Student: The target is a VbhA domain-containing antitoxin protein from Sphingobium: MSMSDPMKFASQASEMSDREIFDSIHAVGSGENDRDFNTAIFDEAQLRGMLSASEVDAIMASDRSAD

The starting binder is an antibody Fv: VH: QVQLVQSGAEVKKPGSSVKVSCKASGYTSSYTSIEWVRQAPGQGLEWMGIILFHSGSTDYNQRFKGRVTITADESTSTAYMELSSLRSEDTAVYYCARQPGGSQAVLGLWGQGTLVTVSS VL: DIVMTQTPLSLSVTPGQPASISCRSSQSLLRNDGNTNLHWYLQKPGQSPQLLIYEVSNRFSGVPDRFSGSGSGTDFTLKISRVEAEDVGVYYCMQTGENPKTFGQGTKLEIK

Here is the predicted structure of the unmutated complex.
């Protein structure tokens, strides 16, 4: 089974250092990164206990062109 | 208000599997996560793993590698922990837990626990 | 895995007296993002664990101010300024700075 960008980004995030994850979190909202990459970063940060669900909600709401 | 309600106690034979459910009610975020912790009788706490609802992404304590599977159904806000190839030392109370609301990624909300007894 | 070592493993306290529980980690809990992910839980008899202190020194909502946490690096302390009967149970420290998350072995607090 082949998953394109989301599976590649999840694998990439799992191999990043805590510092790299932290720096990537602070780059969210710049518009320069793929949305699937940002999601993978947030997932990895949550898995590592670096971000709460509420913090992800807040960041993703501000990044999302939703309502 | 968020609550974690777990399935009932189980008695299992060695070599079988058990699947414990944990339903999260109240707060509904796609970024909700559930973690599993167990406690053998009279003993301490042992972290088993975590799942994120929105992606199904997991991380496991390697002590359980190959035997534990954590899954989630986002539509019902329910997480599941399945432990296979059961042994007598797997007799324990199994807890699901999650962070409370707010900014801290810590286990502040715990289910009531599910006793799993493994005996012949 | 980070090993968390608690002392003492049991403690018997006269009501109104202070109590102190130590937790030591096998490596520094200072994370690269500047956080120190050391937390304290109380498990009262017959109950699920409940969070008391998160990130070393922050009291969780509803936790009385007689509970306080301190420490840094590898050495951490939970203090109860005046022990009450409702404080009986087993206290655990927990680190979440590295997976697998790990707990200390627990400290049983009893009233004398």

Where do they meet?

Tutor: Mainly along the target's Asp43 to Met60, where a loop links helical segments, and around its helical Asp18, Arg19 and Phe22. All structures and outcomes here are computed, not measured. Binder residues carry HC or LC for heavy or light chain, and unprefixed residues are the target's. Numbering is sequential along each chain. Each variant is made from and compared with the parent sequence, the best design so far.

Student: LC Lys101 in CDR-L3 only grazes Leu47. Suppose LC Lys101Thr is introduced. What happens to binding?

Tutor: It is predicted to weaken, so the parent sequence stays. No reliable pose emerges, and that faint contact doesn't explain the loss.

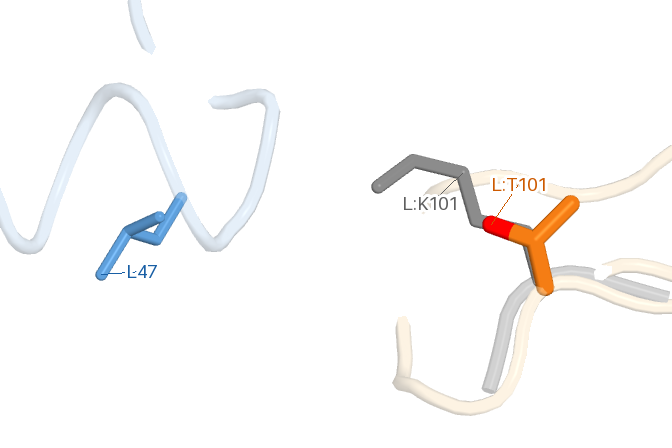
LC Lys101Thr overlaid on the parent's pose near Leu47, with the old side chain gray, the new one orange and the target blue. Here and below, any dashes link polar atoms that lie close in one sampled model; some don't hold up in repeat predictions, and the text doesn't count them.

Student: LC Asn99 hydrogen-bonds to the backbone of Leu47. Is the binder worse after LC Asn99Asp?

Tutor: Yes, it is predicted to bind worse, and the swap is dropped. Its pose is uncertain, but aspartate lacks the amide's hydrogen-bond donor, which the target backbone may need.

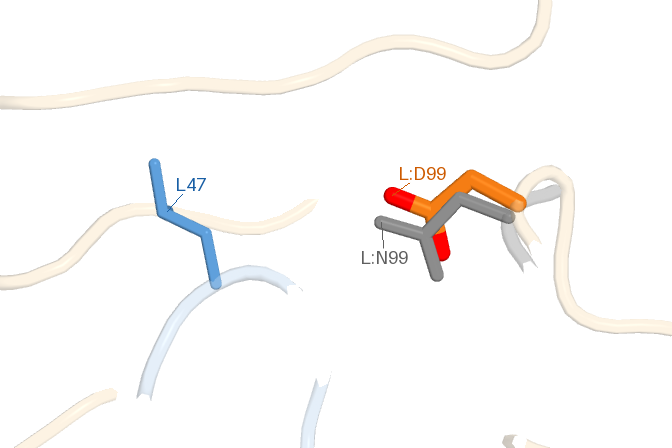
LC Asn99Asp overlaid on the parent's pose beside Leu47.

Student: HC Ser57 in CDR-H2 rests against Leu47. Would HC Ser57Lys hurt how the binder sticks?

Tutor: No, it's predicted to help, and this becomes the parent sequence. The lysine lies against Asp43 and forms a salt bridge with it, while HC His54 loses its packing there. Pairing opposite charges probably outweighs that loss.

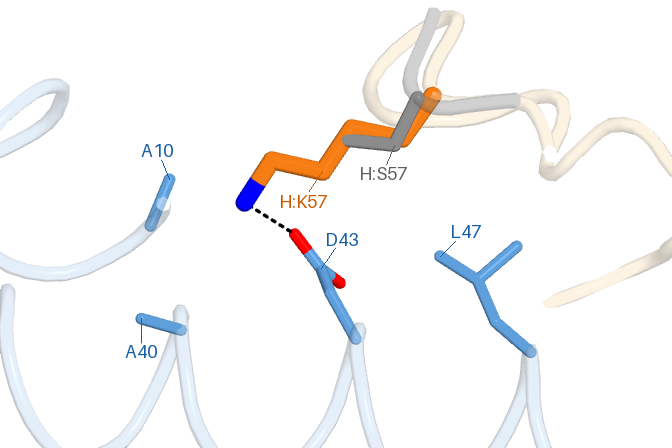
HC Ser57Lys with the target's Ala10, Ala40, Asp43 and Leu47.

Student: HC Ser29 now just brushes Ala53 and Asp57. HC Gln99 in CDR-H3 contacts Ser52 and hydrogen-bonds to the Ala53 backbone. What happens with HC Ser29Asp/Gln99Arg?

Tutor: Predicted binding weakens sharply, with no dependable pose, so neither is kept. Aspartate might repel Asp57, and arginine might be too long for the backbone bond, but this pair cannot separate those effects.

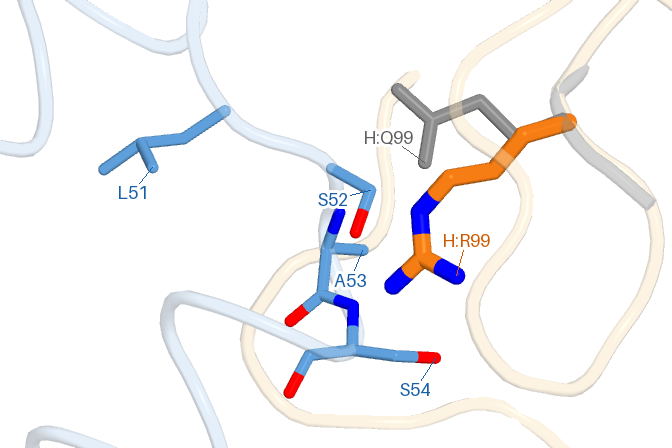
HC Gln99Arg overlaid on the parent's pose near Leu51, Ser52, Ala53 and Ser54.

Student: Is binding worse after HC Gln99Ile alone, replacing that same partner of Ser52 and Ala53?

Tutor: Yes, far worse in the prediction, so glutamine stays. The new contacts are unclear, but isoleucine's side chain cannot hydrogen-bond, which suggests that the polar link to Ala53 matters.

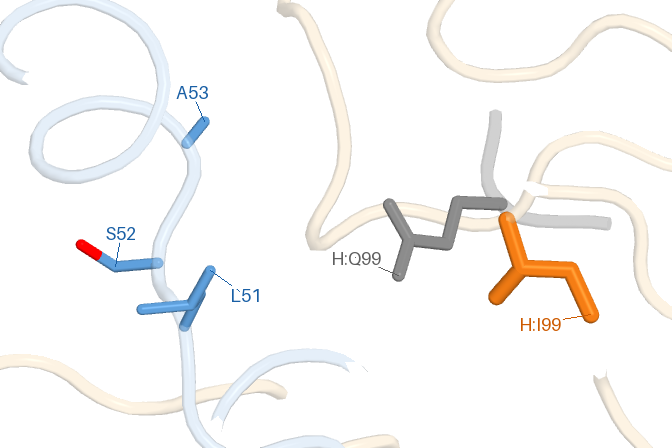
HC Gln99Ile with the target's Leu51, Ser52 and Ala53.

Student: HC Leu52 nestles against Asp43, Gln46 and Leu47. Would HC Leu52Arg hurt?

Tutor: Yes, it's predicted to hurt badly, and leucine is retained. The variant cannot be placed with confidence. Despite the nearby Asp43, this spot probably suits a compact nonpolar side chain against the helix better than a long charged one.

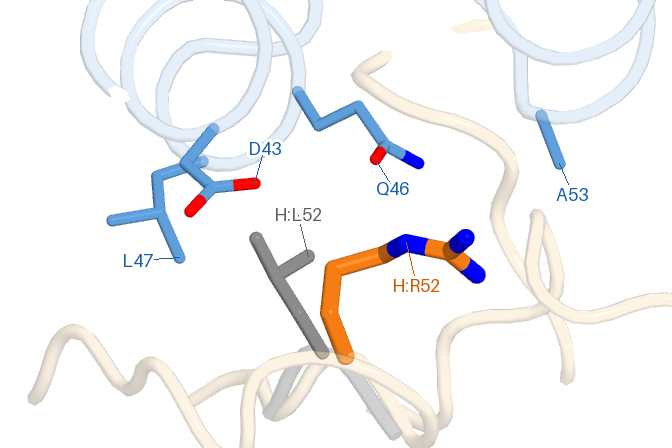
HC Leu52Arg overlaid on the parent's pose near Asp43, Gln46, Leu47 and Ala53.

Student: LC Arg31 in CDR-L1 forms a salt bridge with Asp18, hydrogen-bonds to the Arg48 backbone and touches Met50. Suppose we combine HC Gln99Asn/LC Arg31Lys, also changing the partner of Ser52 and Ala53. What happens?

Tutor: Binding is expected to weaken greatly, so both are dropped. No trustworthy pose results. Asparagine keeps the amide with less reach, and lysine keeps the charge without arginine's broad hydrogen-bonding group. Either could be responsible.

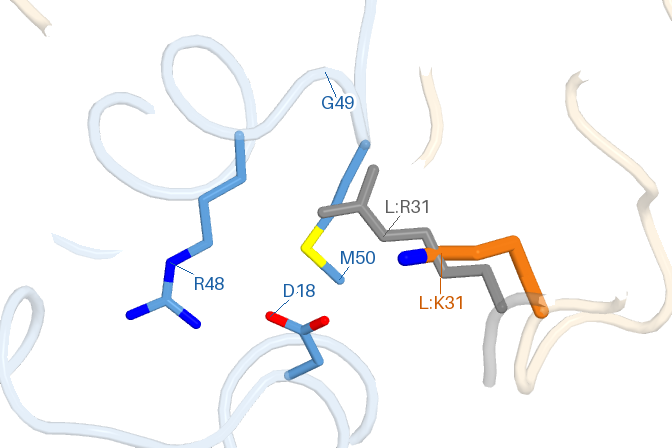
LC Arg31Lys with the target's Asp18, Arg48, Gly49 and Met50.

Student: HC Lys57 pairs with Asp43, and HC Ala105 sits against Ser52. Is the binder worse after HC Lys57Glu/Ala105Tyr?

Tutor: Yes, it is modelled as far worse, and the parent sequence stands. With the pose unresolved, glutamate repelling Asp43 and tyrosine crowding the target's loop are both plausible causes.

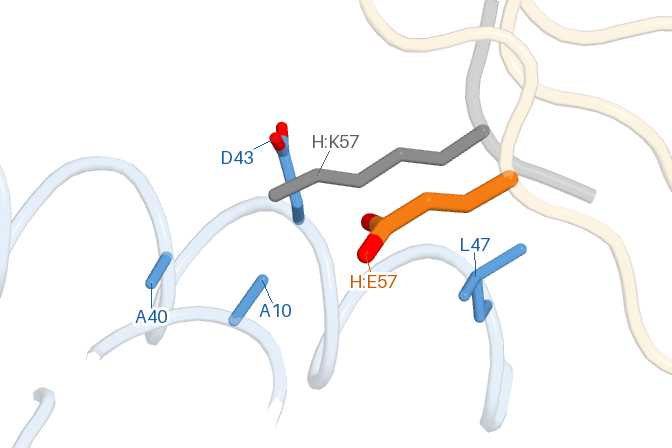
HC Lys57Glu with the target's Ala10, Ala40, Asp43 and Leu47.

Student: Would HC Gln99Thr hurt, putting a different polar residue where glutamine meets Ser52 and Ala53?

Tutor: Yes, the predicted loss is large, and the swap is discarded. Its contacts are uncertain, but polarity alone seems insufficient. Every replacement here is consistent with a need for glutamine's particular length and amide together.

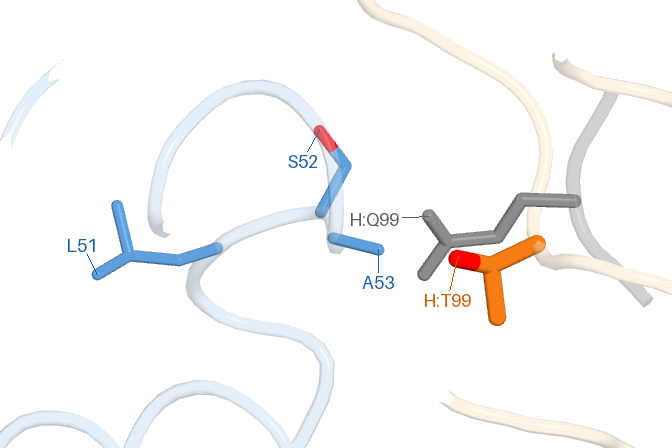
HC Gln99Thr with the target's Leu51, Ser52 and Ala53.

Student: LC Asn32 leans on Arg19. Suppose LC Asn32Ser is introduced. What happens?

Tutor: Predicted binding hardly changes, so the parent sequence stays. Serine touches both Asp18 and Arg19, but exchanging one small polar group for another apparently adds little.

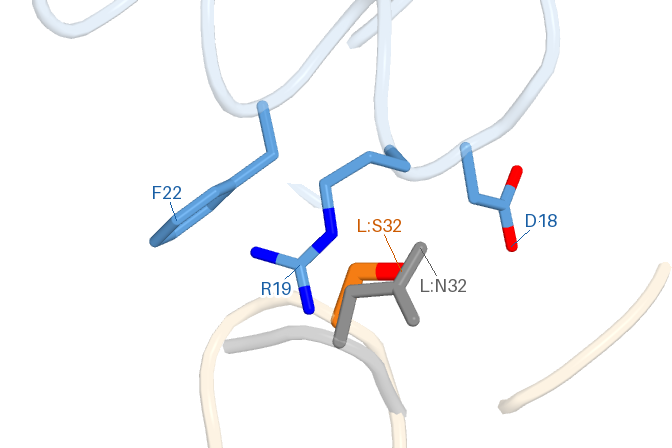
LC Asn32Ser with the target's Asp18, Arg19 and Phe22.

Student: HC Lys57 has its packing and salt bridge with Asp43. Is binding worse after HC Lys57Asn?

Tutor: Yes, it is computed to be worse, so lysine remains. Asparagine hydrogen-bonds to Asp43, and HC Ser55 gains a bond to it too. These neutral partners seem not to make up for the charge pair.

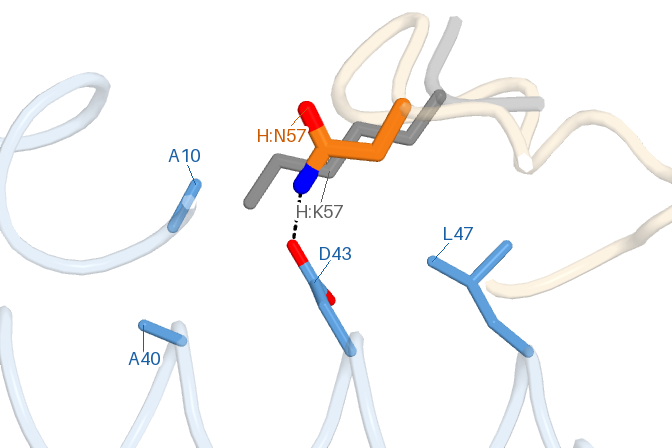
HC Lys57Asn with the target's Ala10, Ala40, Asp43 and Leu47.

Student: HC Ser30 has no consistent target contact, while the backbone of HC Gly102 hydrogen-bonds to Ser54. Would HC Ser30Ala/Gly102Tyr hurt?

Tutor: Yes, it's predicted to hurt severely, and neither carries forward. There is no reliable pose to inspect. Tyrosine may crowd Ser54 or disturb a loop shape that glycine permits, though the alanine could also contribute.

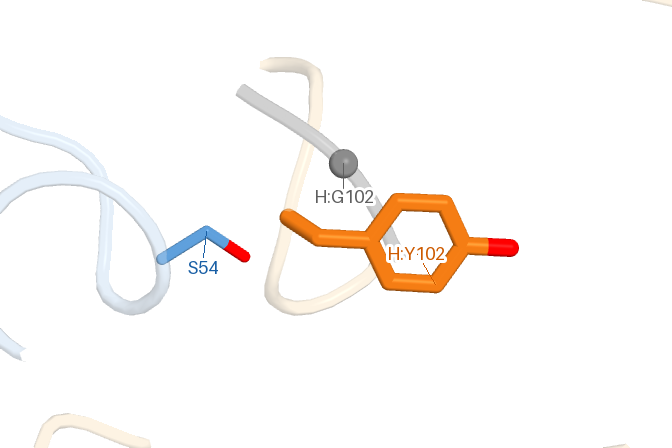
HC Gly102Tyr overlaid on the parent's pose beside Ser54.

Student: Back at LC Asn32, which touches Arg19, what would LC Asn32Val do?

Tutor: Binding is predicted to improve, making this the parent sequence. Valine contacts Asp18, Arg19 and Phe22, although LC Arg31 loses contact with Met50. Serine also reaches the first two without benefit, so nonpolar packing against the Phe22 ring is the likely advantage.

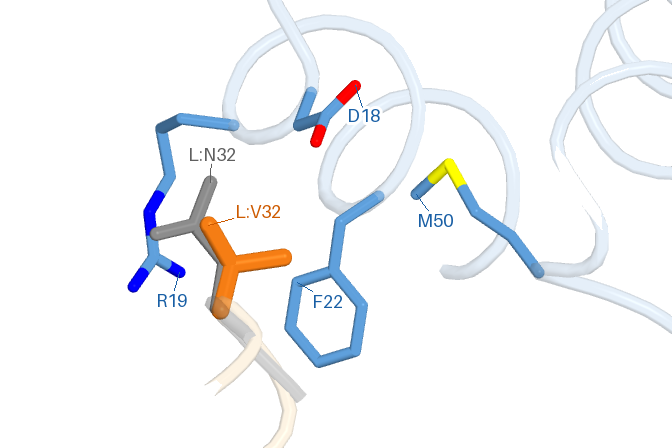
LC Asn32Val with the target's Asp18, Arg19, Phe22 and Met50.

Student: LC Asn37 makes no lasting target contact, and LC Gly97 only skims Asp18. Is the binder worse after LC Asn37Lys/Gly97Asn?

Tutor: No, it is predicted to bind better, and both join the parent sequence. The lysine has no stable target contact either, and the new asparagine only skims Asp18, so their own contacts don't explain the gain. LC Arg31 regains Met50, perhaps through an indirect effect on loop shape. Neither swap can be credited alone.

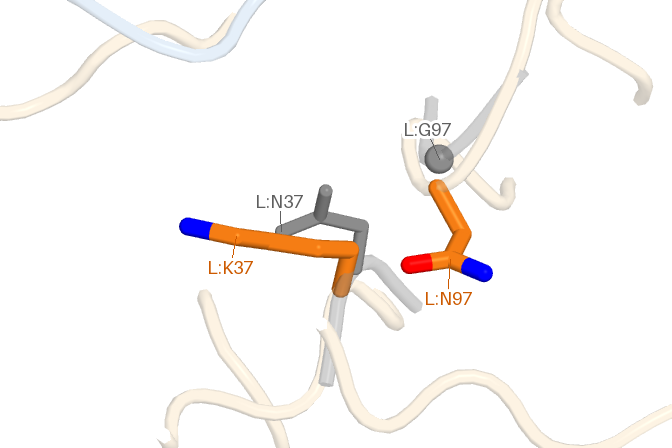
LC Asn37Lys/Gly97Asn, with no target residue close enough to be drawn.

Student: HC Asp59 lightly touches Leu47, and LC Asp33 lies against Phe22. Would HC Asp59Gly/LC Asp33Ile hurt?

Tutor: Yes, it's expected to hurt a great deal, so both are left out. The binding pose is uncertain. Glycine might loosen CDR-H2, or branched isoleucine might fit poorly beside Phe22, but their effects cannot be separated.

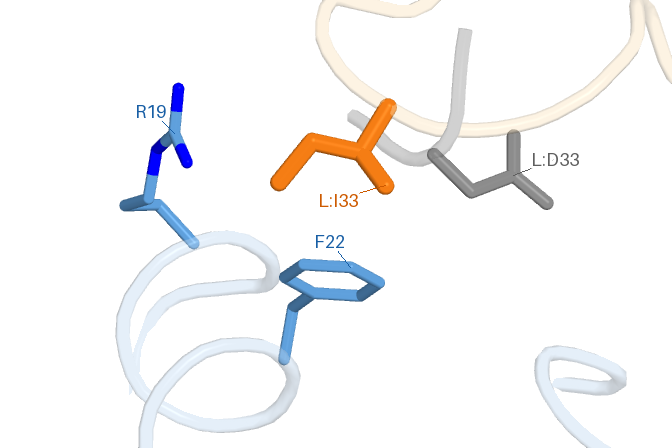
LC Asp33Ile with the target's Arg19 and Phe22.

Student: Which design ranks best overall?

Tutor: The one carrying HC Ser57Lys and LC Asn32Val/Asn37Lys/Gly97Asn: VH: QVQLVQSGAEVKKPGSSVKVSCKASGYTSSYTSIEWVRQAPGQGLEWMGIILFHSGKTDYNQRFKGRVTITADESTSTAYMELSSLRSEDTAVYYCARQPGGSQAVLGLWGQGTLVTVSS VL: DIVMTQTPLSLSVTPGQPASISCRSSQSLLRVDGNTKLHWYLQKPGQSPQLLIYEVSNRFSGVPDRFSGSGSGTDFTLKISRVEAEDVGVYYCMQTNENPKTFGQGTKLEIK

Its predicted binding is far better than the start's, with moderate confidence in the modelled interface.

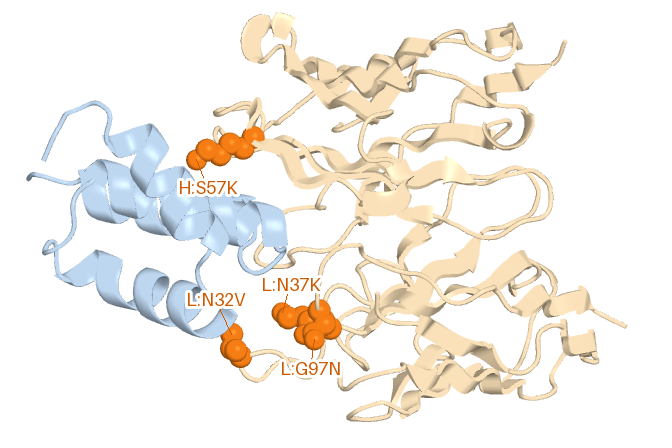
The whole final complex, with the target pale blue, the binder pale orange and side chains that differ from the start as orange spheres.

Student: What does this target want from a binder?

Tutor: The predictions favor a positive side chain at HC 57 facing Asp43, leucine at HC 52 against the same helix, and a small nonpolar residue at LC 32 reaching Phe22. They also favor amides that bond to the target's backbone: HC Gln99 for Ala53 and LC Asn99 for Leu47. HC Tyr31 covers Val56 and Met60, though no variant tests it. Lysine is preferred to threonine at LC 101, for unclear reasons.

Paired swaps give less specific support for keeping LC Arg31 and LC Asp33, small residues at HC 102 and HC 105, and LC Lys37 together with LC Asn97. The predictions argue against replacing either backbone-binding amide, putting arginine at HC 52, or giving up the positive charge at HC 57.